The target is an S-adenosyl-L-methionine-dependent methyltransferase from Pentapetalae.

Target sequence: MKWSPQDAMEAYLQTLQVCKDHYNQDCTEYGGATKCIQPQCMEFISALAAGNQAKLMVQILSNEGVNPLTIALAVAAKHTGGRFICVLDQQQDMEDCKAQLSCYDLEDKVEFVHGNPCEIVIQFKSIDFAVIDCKFEDHLKLFKTIDVNPRGSIVLVSNLVRRRNGVSFGEVVRRKKGVEYVTLHIGQGMVLTRIGFTCNGHETRRYKRFHVTFES

Starting nanobody, numbered sequentially rather than by an antibody scheme: EVQLVESGGGLVQPGGSLRLSCAASGFTFILASIAWFRQAPGKEREGVSGIFIFIEFTYYADSVKGRFTISSDNAKNTVYLQMNSLRPEDTAVYYCARLKFPFVEKPPLGLVLYWGKGTLVTVSS

Here is the predicted structure of the unmutated complex.
């Protein structure tokens, strides 16, 4: 394990500052009241990506564009020097997304690519940190297709509150060996998964009991 | 409400062993960083060991490396400190703490969000 407390702390503090400014300006635009992603969650996500020294990160953007998770991972990329790719569908305006990030001096930390997420992600190997939006209809196919770093990677699945009709993300994750996950009922709901982190070959025992839910 | 309940302290002879337990509730255990601190009479409270549970990152103070082992039982929301080869210098009140930042390896006292009540360990011949 190559955890860097220094990179994690630096990313946490910078994301806290950026999200503090963002929260003052944009929280109501993300759906009002308690549905916004909490700033404390974004600092933690940024710290997790940076602390794991993520060198390759991918986010599938929702039709709502750049969001606090984008900012968190862009800050992490700044600290790790890694690549952070955001996949846009063809109808999203790439220049608008870049303009949103320029407000935070982060536009040069993100590479935007138009295309189908399932086709784009096959071009990337050993992804260290991925964000998959459940609003993307093929999010289950995407999760099964994505090539993650087998020595340790993190996948965050967002917007769980949307009705997904069919197999739950948790059931798909349980079928994969070496996966631990936690469900966070923050904002629109998230599942944070840990893939490939092994501890002396007792992987299957450790993976079955990490179901955690917040009740709101 | 956040609760951290320590147990396992007591009187032990030099060279002996004790296992401290910290039962935690009121927060998302797997995403937490939990640490053990100790305070000997007349001294400042100091960090002993910590664990960031989600990635299983552990830290030890130099004075306890090789003798103490921190671990977690995530099904029981419990963190353990196995203390072996105890010395009189290990005599202290041991505190379980939830850290503000789950990723620091030598947190100052100001980064502690919640303290347990403490459990006394006495190492005496």
């Amino acid at each position: 394990m190559k955890w860097s407390p220094q990179d994690a702390m630096e990313a946490y503090l910078q994301t806290l500052q950026v999200c503090k400014d963002h929260y003052n300006q944009d929280c109501t635009e993300y759906g009002g009241a308690t549905k916004c992603i909490q700033p404390q969650c974004m600092e933690f996500i940024s710290a997790l990506a940076a602390g794991n020294q993520a060198k390759l990160m991918v986010q599938i953007l929702s039709n709502e564009g750049v969001n606090p998770l984008t900012i968190a991972l862009a800050v992490a990329a700044k600290h790790t020097g890694g690549r952070f790719i955001c996949v846009l569908d063809q109808q999203q305006d790439m220049e608008d997304c870049k303009a949103q990030l320029s407000c935070y001096d982060l536009e040069d930390k993100v590479e935007f690519v138009h295309g189908n997420p399932c086709e784009i992600v096959i071009q990337f190997k050993s992804i260290d940190f991925a964000v998959i939006d459940c609003k993307f209809e093929d999010h289950l196919k995407l999760f099964k297709t994505i090539d993650v770093n087998p020595r340790g990677s993190i996948v965050l699945v967002s917007n769980l509150v949307r009705r997904r009709n069919g197999v739950s993300f948790g059931e798909v994750v349980r079928r994969k060996k070496g996966v631990e996950y936690v469900t966070l009922h923050i904002g629109q709901g998230m599942v944070l998964t840990r893939i490939g982190f092994t501890c002396n070959g007792h992987e299957t025992r450790r993976y079955k009991r990490f179901h955690v839910t917040f009740e709101s | 409400e956040v609760q951290l309940v320590e147990s396992g302290g007591g009187l032990v002879q030099p060279g002996g062993s004790l296992r401290l337990s910290c039962a935690a509730s009121g927060f998302t255990f797997i995403l937490a960083s939990i640490a053990w601190f100790r305070q000997a009479p007349g001294k400042e409270r100091e960090g002993v060991s910590g664990i960031f549970i989600f990635i299983e990152f552990t830290y030890y103070a130099d004075s306890v490396k090789g003798r103490f082992t921190i671990s977690s039982d995530n099904a029981k929301n419990t963190v353990y400190l196995q203390m072996n080869s105890l010395r009189p210098e290990d005599t202290a009140v041991y505190y379980c703490a939830r850290l503000k930042f789950p990723f620091v390896e030598k947190p100052p006292l100001g980064l502690v969000l919640y303290w347990g009540k403490g459990t006394l360990v006495t190492v005496s011949s």

All structures and effects on binding described here are computed, and none has been tested by experiment.

## E56D

Could E56D weaken the interaction with the target? Unlikely; predicted binding stays about the same. In the binder's CDR2, Glu56 forms a salt bridge with target Arg194 but also lies near the like charge of target Glu180. The shorter aspartate keeps no steady contact, and the binder shifts position. Losing an attraction and a repulsion together may roughly cancel out. The starting design remains the parent, the design on which the next mutant is built.

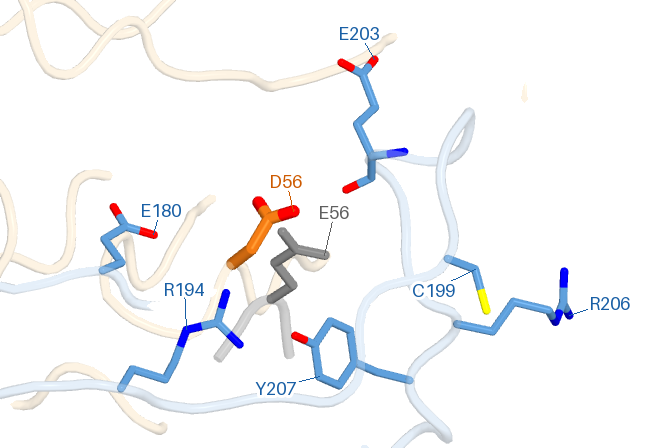
E56D near target Glu180 and Arg194, with the old side chain in gray, the new one in orange and target residues in blue. Throughout, dashed lines are the polar contacts of just the one model drawn; some don't hold up in repeat predictions, and the text doesn't count them.

## F57Y+F103P

Does F57Y+F103P make this binder stickier to the target? Yes, it is predicted to be stickier, and it becomes the parent.

In CDR2, Tyr57 keeps the contact with target Trp3 but gives up target Pro5. In CDR3, Phe103 lies against the target's Trp3, Ala8, Met9, Tyr12 and Ala47, whereas Pro103 touches only Trp3 and adds a backbone hydrogen bond to it. The binder resettles: its Phe101 trades target Met9 for Phe44 and Ala47, and its Pro102 reaches target Ala8. A smaller, more rigid residue may let its neighbors fit better, although neither substitution can be credited alone.

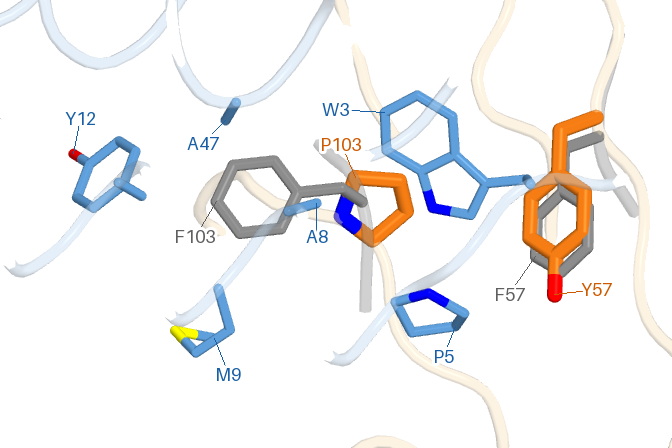
F57Y+F103P with target Trp3, Pro5, Ala8, Met9, Tyr12 and Ala47.

## E56D+F101Y

Good or bad for binding: E56D+F101Y? Bad, by prediction, so the parent stays. Asp56 leaves target Arg194 and rests against target Cys199. The binder's Phe101 sits among the target's Trp3, Tyr12, Phe44 and Ala47, and Tyr101 retains only Tyr12. A hydroxyl is costly to bury without a partner, so it may suit this largely nonpolar patch poorly, though the two substitutions are not separated here.

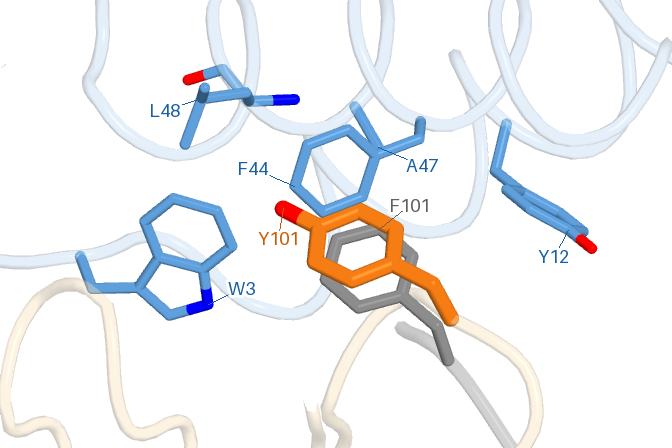
F101Y with target Trp3, Tyr12, Phe44, Ala47 and Leu48.

## E56D on the current parent

Could E56D alone weaken this parent's hold on the target? Unlikely; it should stay similar, and the parent is kept. Asp56 exchanges the salt bridge to target Arg194 for one to target Arg205 and escapes target Glu180, while binder Phe54 gains target Ile154. One charge pair apparently stands in for another. This also points to F101Y as the likely liability in the previous mutant.

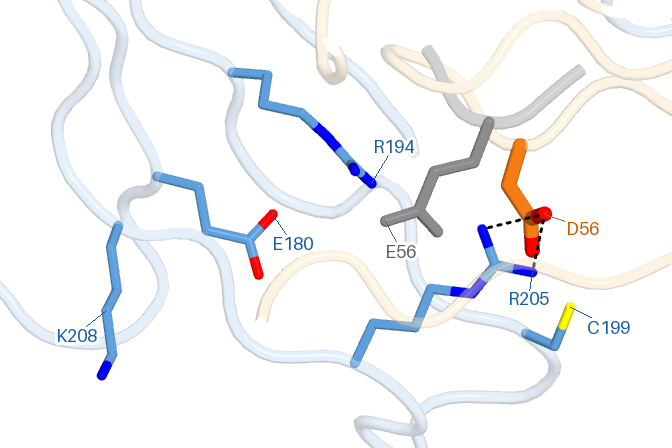
E56D with target Glu180, Arg194, Cys199 and Arg205.

## E56A+Y57R

Does E56A+Y57R make the binder stickier? No, it is predicted to be far less sticky, and it is dropped. The mutant cannot be placed reliably on the target, so we can reason only from the parent. Alanine removes the charge that pairs with target Arg194, and arginine replaces the ring lying against target Trp3. Both make CDR2 more positive near a target arginine, which may add to the damage.

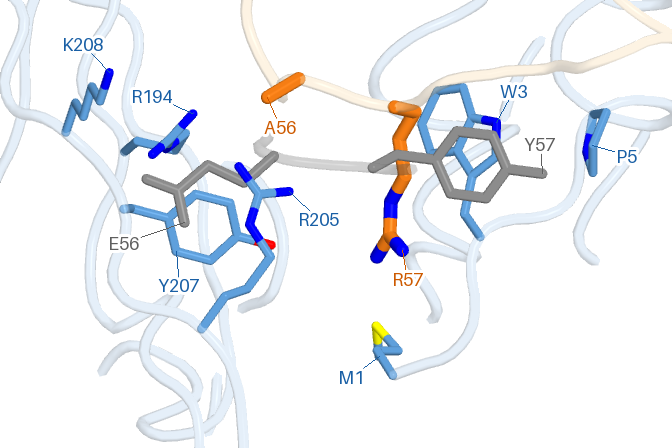
E56A+Y57R with target Trp3, Pro5, Arg194 and Arg205.

## T28S+F101Y

Is T28S+F101Y good or bad for binding? The prediction is bad, and the parent stands. In CDR1, Thr28 only grazes the target's Val212, Thr213 and Glu215, and Ser28 settles against Val212. Tyr101 keeps target Tyr12 and picks up Met9, but loses the target's Trp3, Phe44 and Ala47. Both mutants carrying Tyr101 lose those same partners and fare worse, strengthening the suspicion that the hydroxyl is unwelcome.

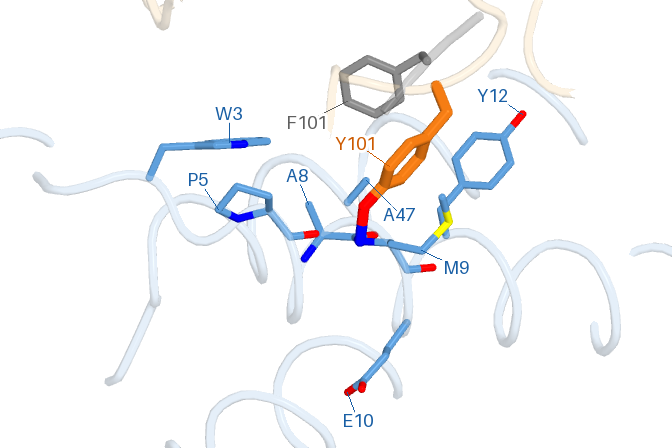
F101Y with target Trp3, Met9, Tyr12 and Ala47.

## E105G

Could E105G weaken the interaction? Yes, it likely weakens it greatly, and it is not carried forward. Glu105, in CDR3, has no lasting contact with the target, and the mutant has no trustworthy modeled position, so contacts do not explain the loss. Glycine allows a backbone much more freedom and may loosen the loop that presents the binder's Phe101, Pro102 and Pro103.

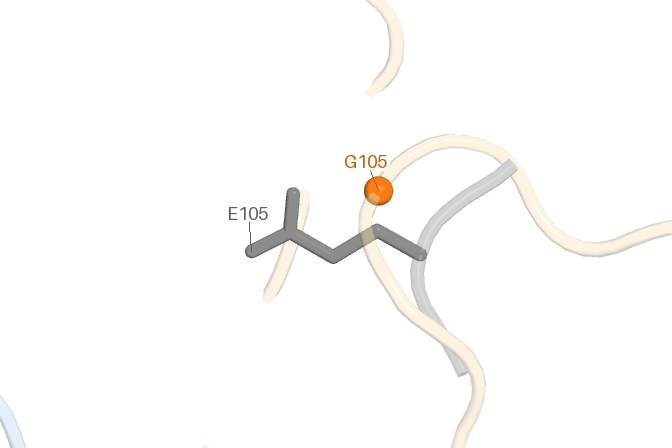
E105G, with no target residue close enough to be drawn.

## I53P+E56D

Does I53P+E56D make the binder stickier? Yes, it is computed to be stickier, and this mutant is the new parent. In CDR2, Ile53 merely brushes target Arg194, whereas Pro53 makes a backbone hydrogen bond to it. Asp56 gives up the Arg194 salt bridge, lies against target Cys199 and hydrogen bonds to its backbone.

Since E56D alone changes little on the same parent, proline appears to make the difference in this setting. Its ring may hold the backbone in a useful shape, possibly in cooperation with Asp56.

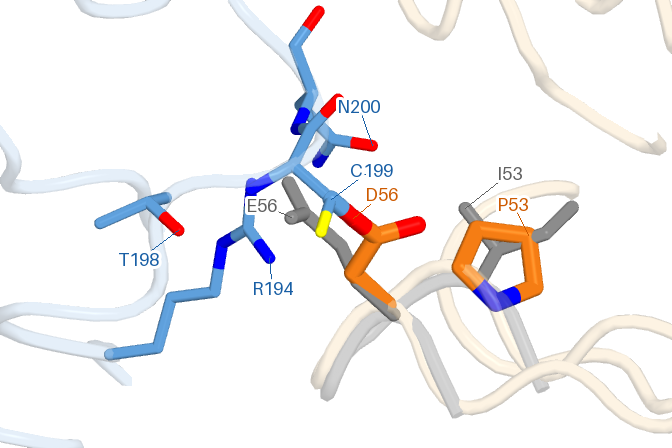
I53P+E56D, with the old binder laid onto the new pose, beside target Arg194, Thr198, Cys199 and Asn200.

## P53I+Y57F

Good or bad for binding: P53I+Y57F? Neither, according to the prediction, so the parent keeps Pro53 and Tyr57. Ile53 loses the hydrogen bond to target Arg194, while Phe57 meets target Trp3 just as tyrosine does. The contacts do not explain why the lost bond costs so little. The substitutions might offset each other, but either way we should not treat Pro53 as indispensable.

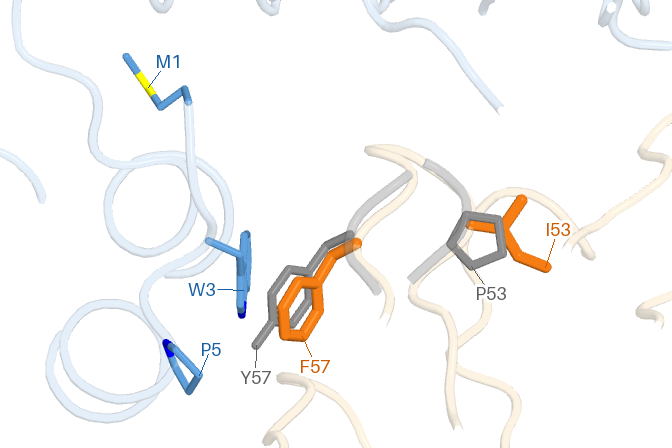
P53I+Y57F with target Met1, Trp3 and Pro5.

## Y57W+P102N

Could Y57W+P102N weaken the interaction? Yes, a large loss is expected, and the parent is unchanged. Trp57 keeps target Trp3 and adds target Pro5. Binder Pro102 fits against Ala8, Met9 and Tyr12 on a target helix, but Asn102 holds only Met9, and the binder shifts. Putting a flexible, polar residue on that nonpolar face is a plausible cause, although the bulk of Trp57 could also contribute.

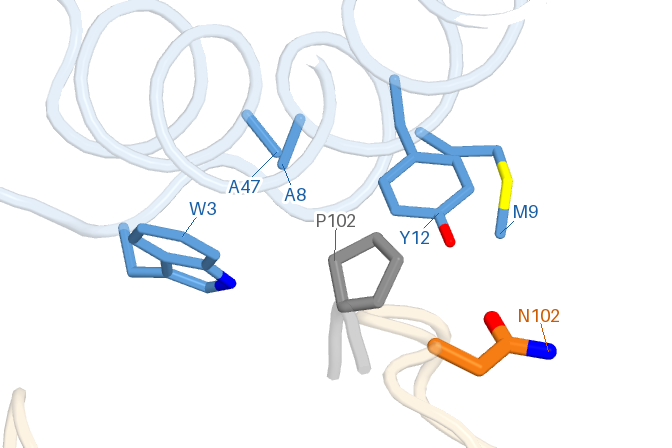
P102N with target Trp3, Ala8, Met9, Tyr12 and Ala47.

## F54N

Does F54N make the binder stickier? No, it is modeled as far less sticky and is set aside. In the parent's CDR2, Phe54 nestles among the target's Leu48, Ile154, Leu192, Thr193 and Arg194, and its backbone hydrogen bonds to Arg194. With asparagine, no dependable bound arrangement emerges. A small polar amide probably cannot fill this largely hydrophobic site, and here there is no second substitution to share the blame.

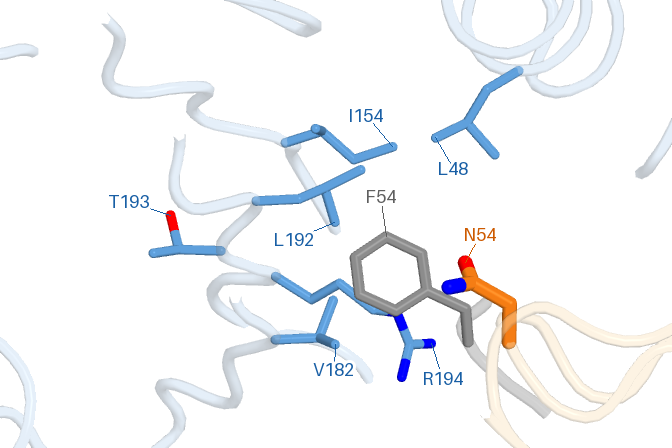
F54N with target Leu48, Ile154, Leu192, Thr193 and Arg194.

## I55V

Is I55V good or bad for binding? Good, by prediction, and the mutant becomes the parent. Val55 touches the same target residues as Ile55, Trp3 and Phe197, so the differences lie elsewhere. Binder Asp56 gains a salt bridge to target Arg194 and a hydrogen bond to the backbone of target Thr198, while binder Ile30 moves from target Val182 to Glu180. Trimming one carbon may preserve the hydrophobic fit while letting the neighboring aspartate reach better partners.

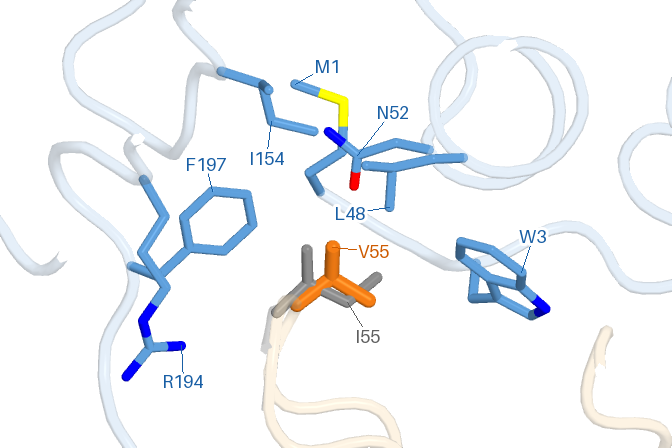
I55V with target Trp3, Leu48, Arg194 and Phe197.

## D56L+F101W

Could D56L+F101W weaken the interaction? Yes, weaker binding is predicted, so the parent stays. Trp101 keeps all the target partners of Phe101 and adds Leu48. Leu56 leans on target Phe197, but forfeits the salt bridge to target Arg194 and the hydrogen bond to target Thr198. The extra nonpolar contact may fail to repay those polar losses, or tryptophan may crowd its site; this pair cannot tell us which.

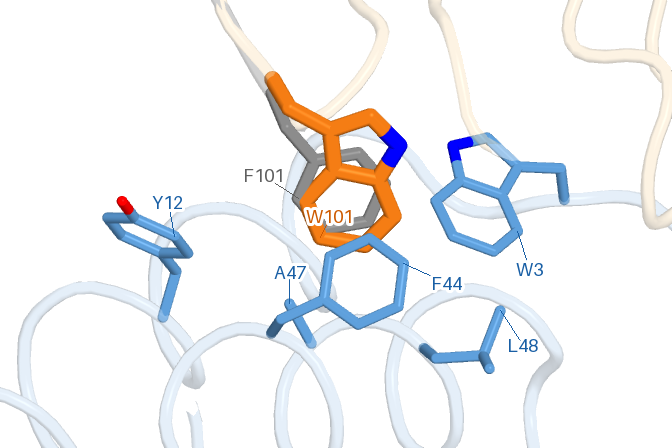
F101W with target Trp3, Tyr12, Phe44, Ala47 and Leu48.

## L31M+F52V

Does L31M+F52V make the binder stickier? No, it is expected to be much less sticky, and neither substitution is kept. In the parent, Leu31 of CDR1 touches target Phe44 and Val182, and Phe52 of CDR2 spans target Trp3 and Leu48. The mutant's placement is too uncertain to read. Valine may leave a gap where the ring sits, and methionine is more flexible than leucine, but their shares of the loss are unknown.

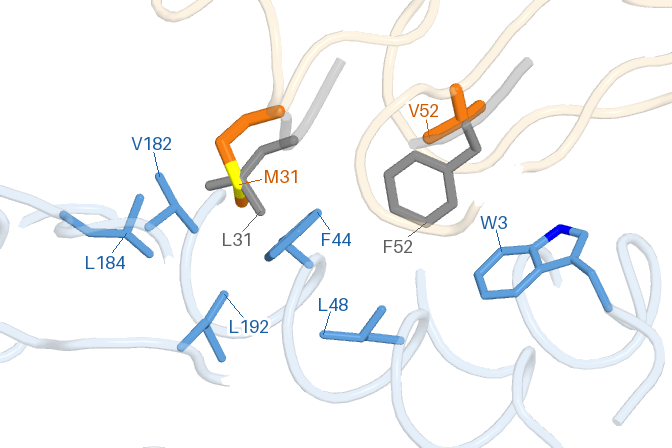
L31M+F52V with target Trp3, Phe44, Leu48 and Val182.

## E105G on the current parent

Good or bad for binding: E105G, now that CDR2 has changed? Very bad again in the prediction, and the parent is retained. Glu105 only skims target Pro5, and Gly105 makes no steady contact. The binder shifts, and although its Tyr57 and Phe101 gain contacts, its Asp56 loses the bonds to target Arg194 and Thr198. This fits the idea that position 105 supports the shape of CDR3, and through it the seating of the whole binder.

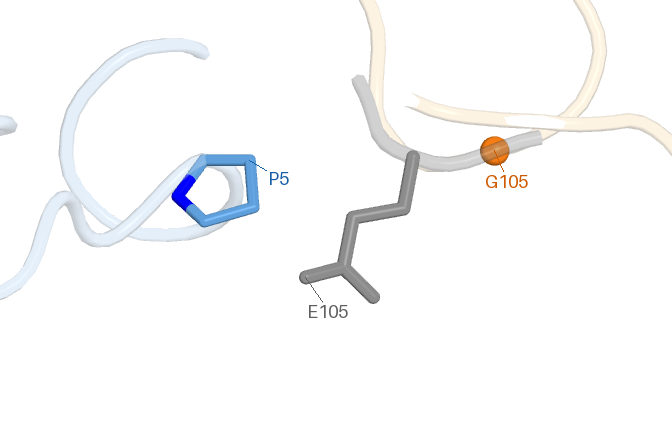
E105G with target Pro5.

## V104I

Could V104I weaken the interaction? Unlikely; computed binding is similar, and the parent keeps valine. Either side chain at this CDR3 position makes only glancing contact with target Pro5 and Met9. Binder Ile30 loses its contact with target Glu180, at no evident cost. The added carbon seems to sit at the rim of the interface, with little to fill or disturb.

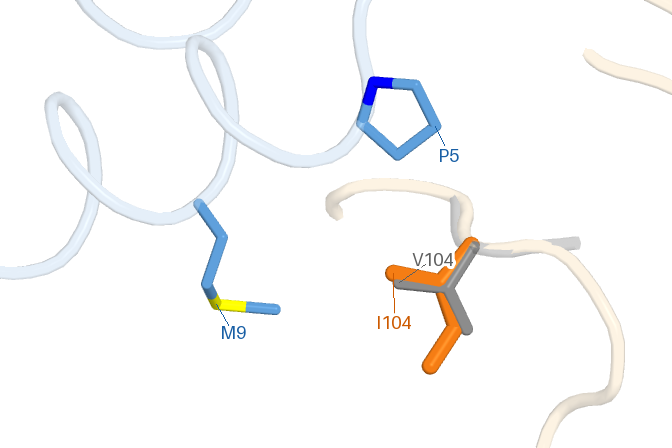
V104I with target Pro5 and Met9.

## What the target wants

The best design overall carries I53P+I55V+E56D+F57Y+F103P. It is predicted to bind far better than the starting nanobody, and its interface is modeled with confidence.

Final sequence: EVQLVESGGGLVQPGGSLRLSCAASGFTFILASIAWFRQAPGKEREGVSGIFPFVDYTYYADSVKGRFTISSDNAKNTVYLQMNSLRPEDTAVYYCARLKFPPVEKPPLGLVLYWGKGTLVTVSS

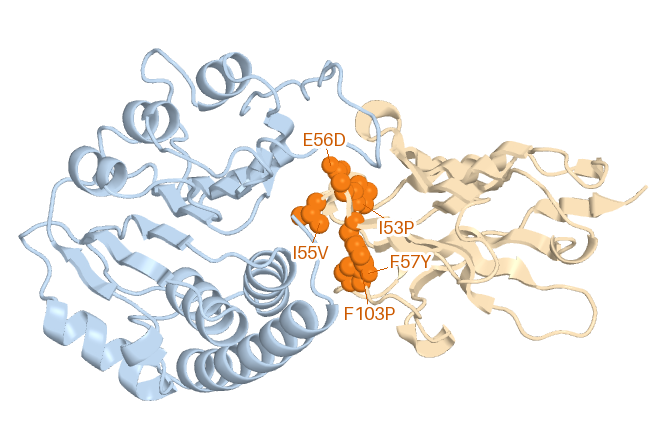
The whole final complex, with the target in pale blue, the binder in pale orange and the side chains that differ from the start as orange spheres.

The predictions favor a binder that covers the target's nonpolar surface with rings and compact hydrophobic side chains. Target Trp3 is central, contacted by the binder's Phe52, Val55, Tyr57, Phe101 and Pro103. Binder Phe54 fills the site at target Leu48, Ile154 and Leu192, while binder Phe101 reaches target Tyr12, Phe44 and Ala47. Binder Pro102 covers target Ala8 and Met9, and binder Leu31 adds contact with target Phe44.

Beside this surface, the predictions favor polar bonds to target Arg194, from the backbone at binder positions 53 and 54 and from an acidic side chain at 56. Aspartate brings no advantage there by itself, and its partners depend on its neighbors.

They disfavor asparagine at binder position 54, glycine at 105 even though that position hardly meets the target, and probably tyrosine at 101. With less certainty, because the substitutions come in pairs, they also argue against shrinking the binder's Phe52, making position 102 polar, removing the acid at 56 or placing a positive charge at 57.